Scientist: The target is a DNA-directed RNA polymerase subunit from Brassicaceae: MFYLSELEHSLRVPPHLLNLPLEDAIKSVLQNVFLDKVLADLGLCVSIYDIKSVEGGFVLPGDGAATYKVGLRIVVFRPFVGEVIAAKFKESDANGLRLTLGFFDDIYVPAPLMPKPNRCEPDPYNRKQMIWVWEYGEPKEDYIVDDACQIKFRVESISYPSVPTERAEDAKPFAPMVVTGNMDDDGLGPVSWWDSYEQVDQEE

The starting binder is a nanobody, numbered sequentially along its chain: QVQLVESGGGLVQPRGSLRLSCAASGFMVILFDMSWYRQAPGKEREMVSTIRFIDGDTNYSDSVKGRFTISRDNAKNTVYLHMNSLKPEDTAVYYCNAKNLFSNPWGQGTQVTVSS

How does it sit?

Colleague: All structures and binding effects here come from computation, not measurement. The binder's CDR1 and CDR2 loops rest on target strands, touching Phe2, Leu4, Tyr49 and Val75. Its CDR3 reaches another stretch of strand and the helical Lys27 and Gln31.

Scientist: Binder Leu31, in CDR1, lies against target Phe2. What would you expect from Leu31Ile?

Colleague: Roughly unchanged predicted binding, so we keep the starting design. Isoleucine touches target Val46 instead, apparently trading one hydrophobic contact for another.

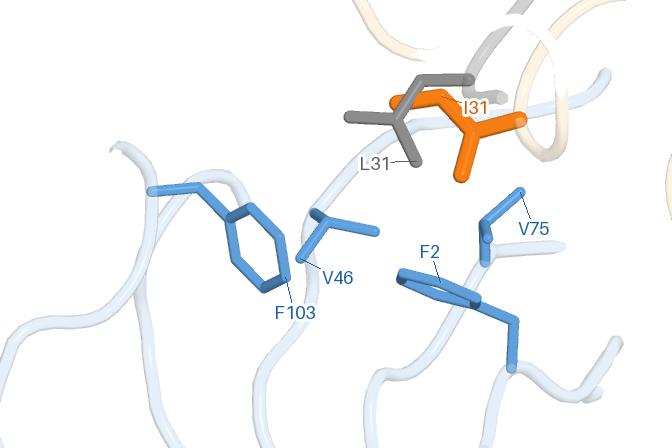
Leu31Ile near target Phe2, Val46, Val75 and Phe103, with the old side chain gray, the new orange and target residues blue. Here and below, any dashes link polar atoms that lie close in one sampled model; the discussion ignores those that don't recur across predictions.

Scientist: Binder Asp33 in CDR1 grazes target Tyr49, and Asn100 in CDR3 grazes Ser47. Would Asp33Arg with Asn100Pro compromise the hold?

Colleague: Yes, severely, by prediction. No reliable pose emerges. Arginine reverses a charge and proline constrains the backbone, so either could be responsible.

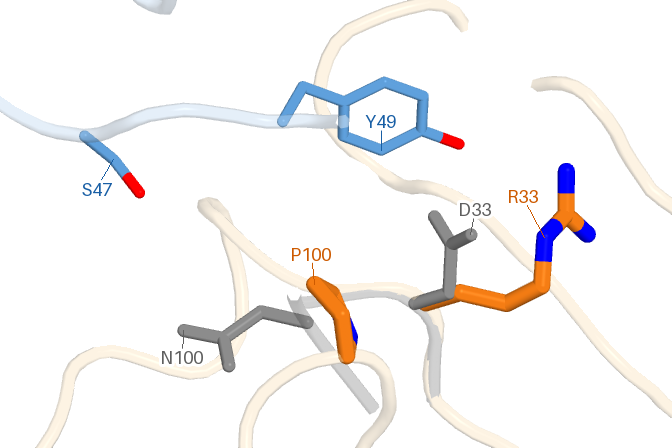
Asp33Arg and Asn100Pro overlaid on the earlier pose, near target Ser47 and Tyr49.

Scientist: Should Leu31Val with Asp33Glu, at those same Phe2 and Tyr49 contacts, go into affinity maturation?

Colleague: No; predicted binding falls sharply, and the placement becomes uncertain. Both substitutions preserve chemical character but change length, suggesting that fit matters at one or both positions.

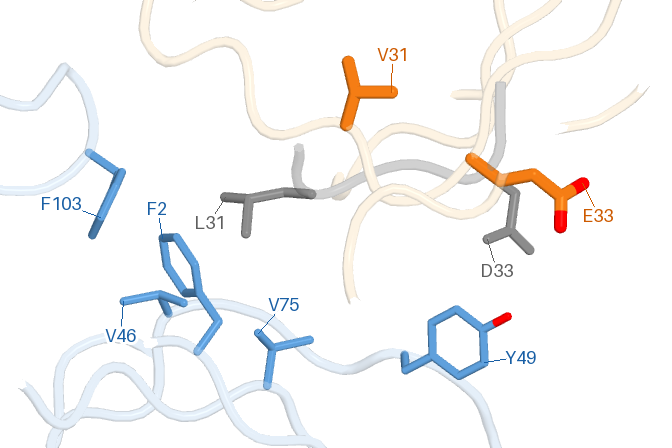
Leu31Val and Asp33Glu overlaid on the earlier pose, near target Phe2, Val46 and Tyr49.

Scientist: In CDR1, Met28 brushes the target's Leu101, Gly102 and Phe103, while Phe32 has no lasting contact. Would Met28Phe with Phe32Thr outcompete the starting design?

Colleague: Yes, it is predicted to, and becomes the best design so far. Phe28 settles against target Gly102 and Phe103, while Thr32 makes no consistent contact. Binder Ile30 also gains Phe103, and binder Ala75 forms a backbone hydrogen bond to target Lys88. A flat ring plausibly covers that loop better than flexible methionine, though either substitution could contribute.

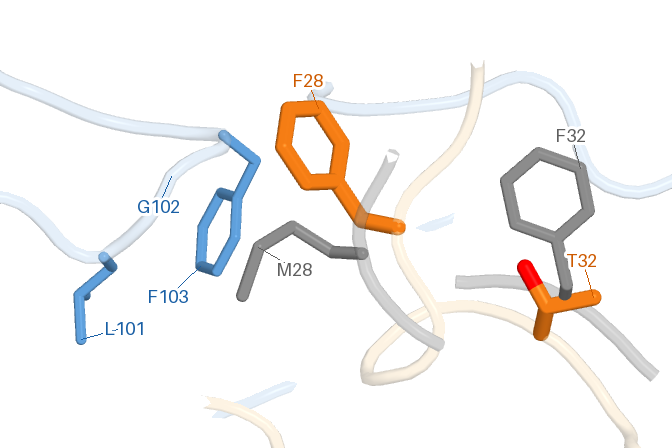
Met28Phe and Phe32Thr, with target Leu101, Gly102 and Phe103.

Scientist: Binder Leu31 now touches target Phe2, Val46 and Phe103. In CDR3, binder Leu101 meets Lys27, Ile48, Asp50 and Ile51, with a backbone hydrogen bond to Lys27. What consequence does Leu31Ile with Leu101Ile have?

Colleague: Predicted binding becomes much weaker, without a dependable pose. Isoleucine branches closer to the backbone than leucine, which might disturb either site.

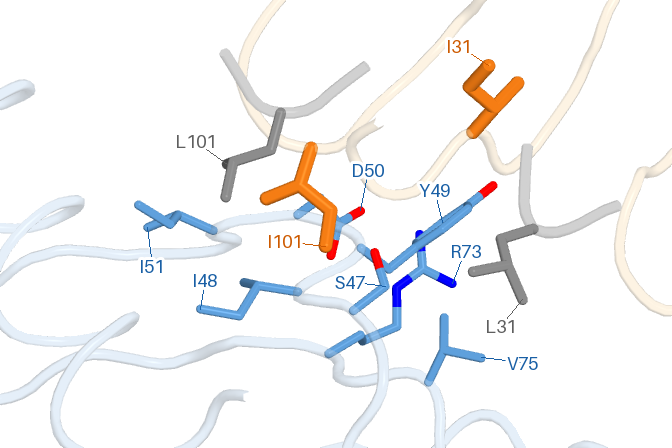
Leu31Ile and Leu101Ile overlaid on the earlier pose, near target Ile48, Asp50, Ile51 and Val75.

Scientist: Binder Asp33 now lies against target Tyr49 and hydrogen-bonds to it; Lys99 in CDR3 has no regular partner. True or false: Asp33Trp with Lys99Phe would boost affinity.

Colleague: False; predicted affinity plunges, and the binder finds no clear placement. Tryptophan may crowd a spot suited to a short polar group, but the other substitution also swaps a charge for a ring.

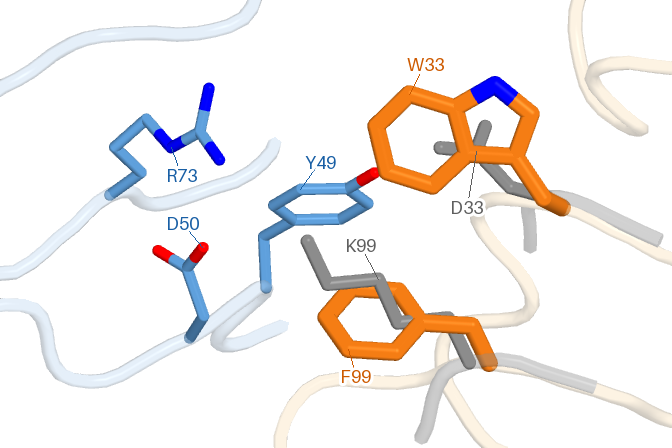
Asp33Trp and Lys99Phe overlaid on the earlier pose, near target Tyr49, Asp50 and Arg73.

Scientist: Binder Phe53, in CDR2, rests on target Leu4, Tyr49 and Val75, and Leu31 keeps its hydrophobic neighbors. What would you expect from Leu31Phe with Phe53Asp?

Colleague: Expect far weaker binding, with no trustworthy pose. Aspartate would put a charge against a largely nonpolar surface, and phenylalanine may be too bulky at 31.

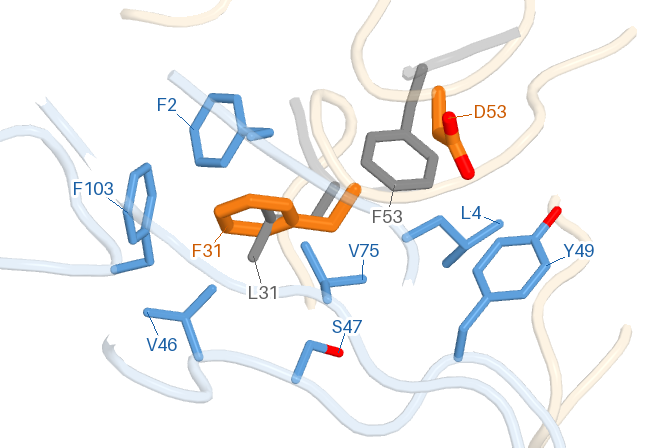
Leu31Phe and Phe53Asp overlaid on the earlier pose, near target Phe2, Leu4, Tyr49 and Val75.

Scientist: Would Leu31Ile alone compromise the best design so far, where that leucine touches target Phe2, Val46 and Phe103?

Colleague: Yes, the predicted hold weakens drastically and the pose becomes unreliable. This substitution was neutral in the starting design, so context matters. Perhaps the packing after Met28Phe and Phe32Thr leaves less room for a different shape. It could also account for the loss when paired with Leu101Ile.

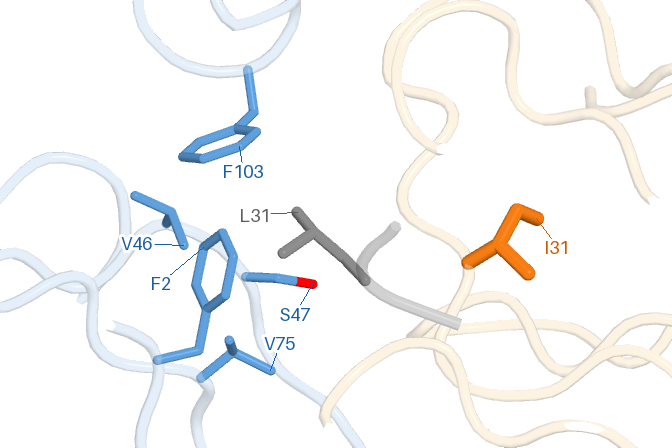
Leu31Ile overlaid on the earlier pose, near target Phe2, Val46 and Phe103.

Scientist: Binder Val29, in CDR1, has no stable contact, while Leu101 holds target Lys27, Ile48, Asp50 and Ile51. Should Val29Phe with Leu101Ile go into maturation?

Colleague: Yes; it is predicted to boost binding and becomes the best design so far. Ile101 keeps those partners and the backbone bond to Lys27, Phe29 gains no steady partner, and binder Ala75 loses its bond to target Lys88. The contacts don't explain the gain, but isoleucine appears acceptable at 101.

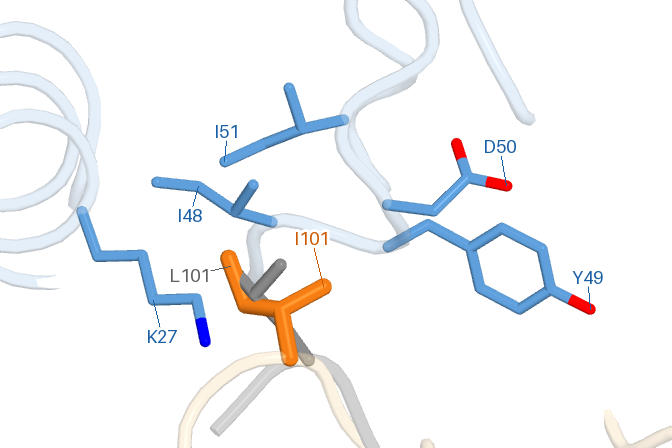
Leu101Ile with target Lys27, Ile48, Asp50 and Ile51.

Scientist: In CDR2, Phe53 now touches target Phe2, Tyr49 and Val75, and Ile54 touches Phe2, Tyr3 and Leu4. Would Phe53Ala with Ile54Leu outcompete the best design so far?

Colleague: No, it is predicted to lose heavily, with no convincing pose. Alanine removes the ring, probably leaving a gap, although leucine's different branching could also hurt.

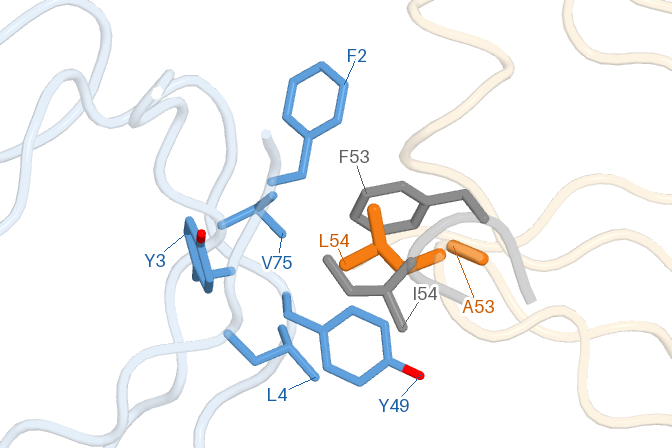
Phe53Ala and Ile54Leu with target Phe2, Tyr3, Leu4, Tyr49 and Val75.

Scientist: Binder Phe28 covers target Gly102 and Phe103, and Ile101 bonds to Lys27 while touching Ile48, Asp50 and Ile51. What consequence does Phe28Tyr with Ile101Pro have?

Colleague: Modelled binding becomes far weaker, and no pose is credible. Proline lacks a backbone NH and restricts the loop, which could disrupt the Lys27 bond. Tyrosine's added hydroxyl can't be judged separately.

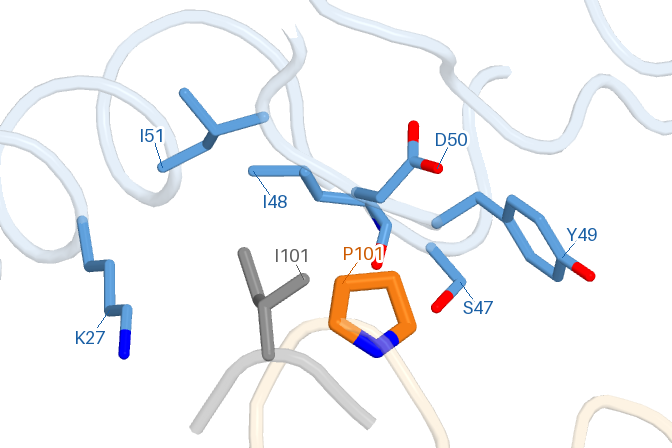
Ile101Pro overlaid on the earlier pose, near target Lys27, Ile48, Asp50 and Ile51.

Scientist: Binder Phe28 still sits on target Gly102 and Phe103, and Phe53 on Phe2, Tyr49 and Val75. True or false: Phe28His with Phe53Trp would boost affinity.

Colleague: False; computed affinity drops steeply. His28 retains only Phe103, and Trp53 keeps Phe2 and Val75 but loses Tyr49. Binder Asp33 also loses Tyr49, hydrogen bond included, and Ile30 loses Phe2, though Phe102 picks up target Ile48. The larger tryptophan may displace its neighbors, while the more polar histidine may cover the loop less well.

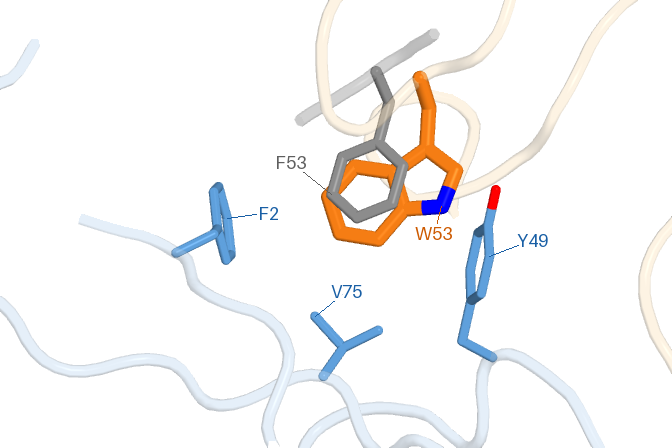
Phe53Trp with target Phe2, Tyr49 and Val75.

Scientist: Binder Phe102, in CDR3, leans on the target's helical Lys27 and Gln31. What would you expect from Phe102Val?

Colleague: Expect much weaker binding. Valine only skims Gln31. It is probably too short to lie along the hydrocarbon stems of these polar side chains as the ring does.

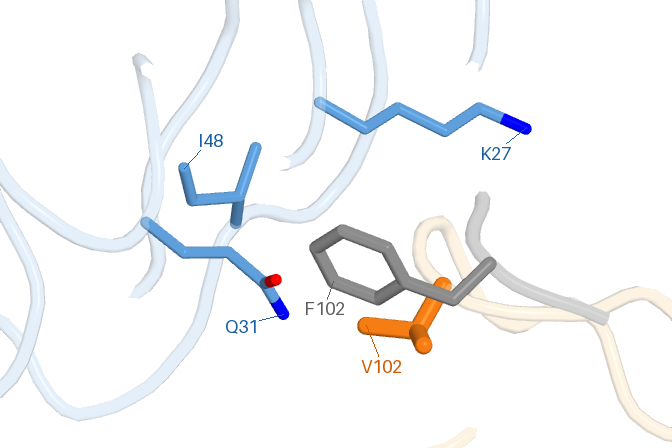
Phe102Val with target Lys27, Gln31 and Ile48.

Scientist: Binder Gly56, in CDR2, makes no persistent target contact. Would Gly56Asp compromise the hold?

Colleague: Unlikely; the predicted hold tightens, making this mutant the best design so far. Asp56 has no steady partner either, so contacts offer no explanation. Replacing flexible glycine might stabilize the loop, but that is conjecture.

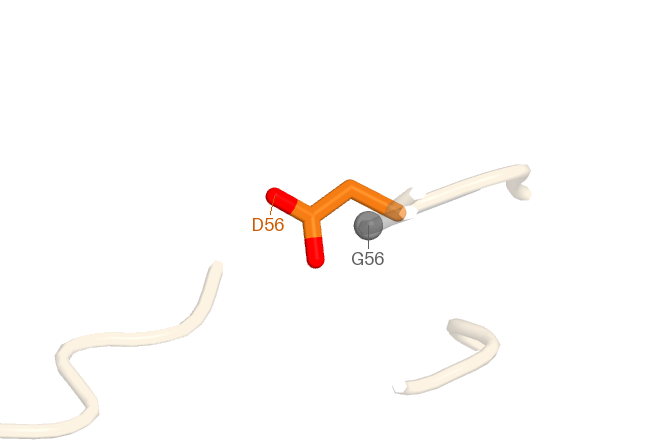
Gly56Asp, with no target residue close enough to be drawn.

Scientist: Should Phe28Leu, at the binder's contact with target Gly102 and Phe103, go into maturation?

Colleague: No; it is predicted to weaken binding. Leucine touches both residues, and binder Ala75 gains a contact with target Gln150. Presumably a branched side chain covers the loop less fully than a flat ring.

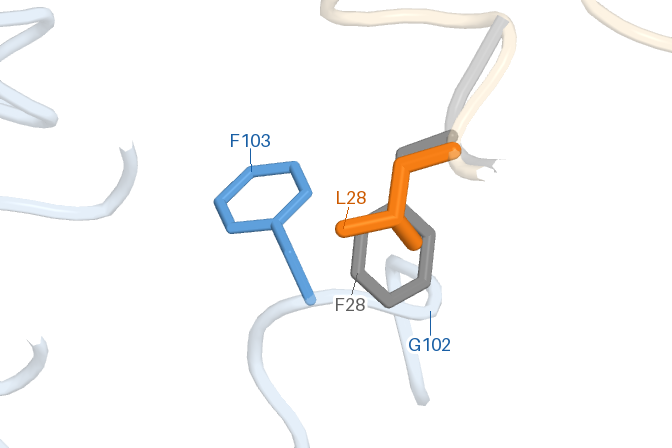
Phe28Leu with target Gly102 and Phe103.

Scientist: Which design comes out best overall?

Colleague: The one carrying Met28Phe, Val29Phe, Phe32Thr, Gly56Asp and Leu101Ile. It has a confidently modelled interface and is predicted to bind far better than the start: QVQLVESGGGLVQPRGSLRLSCAASGFFFILTDMSWYRQAPGKEREMVSTIRFIDDDTNYSDSVKGRFTISRDNAKNTVYLHMNSLKPEDTAVYYCNAKNIFSNPWGQGTQVTVSS

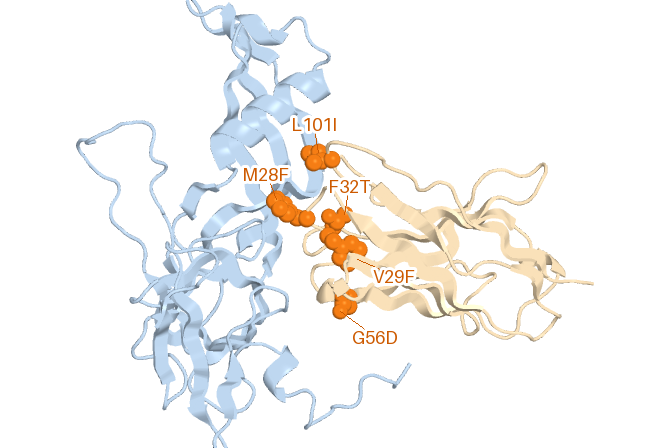
The final complex, target pale blue and binder pale orange, with side chains that differ from the start as orange spheres.

Scientist: What does this target want from a binder?

Colleague: The predictions favor closely fitted hydrophobic side chains. In CDR1, that means Phe28 on target Gly102 and Phe103, Ile30 on Phe2 and Phe103, and Leu31 among Phe2, Val46 and Phe103, with a short polar Asp33 bonding to Tyr49. In CDR2, Phe53 covers target Phe2, Tyr49 and Val75, and Ile54 covers Phe2 through Leu4. In CDR3, isoleucine or leucine at 101 rests on target Ile48, Asp50 and Ile51 and bonds through its backbone to Lys27, while Phe102 lies along Lys27 and Gln31. Away from the contacts, they favor aspartate over glycine at 56.

They argue against shrinking the binder's rings at 28 or 102, or using isoleucine at 31 once CDR1 is remodelled. Replacing Asp33 or Phe53, or putting proline at 100 or 101, also looks risky, though that evidence comes only from paired substitutions.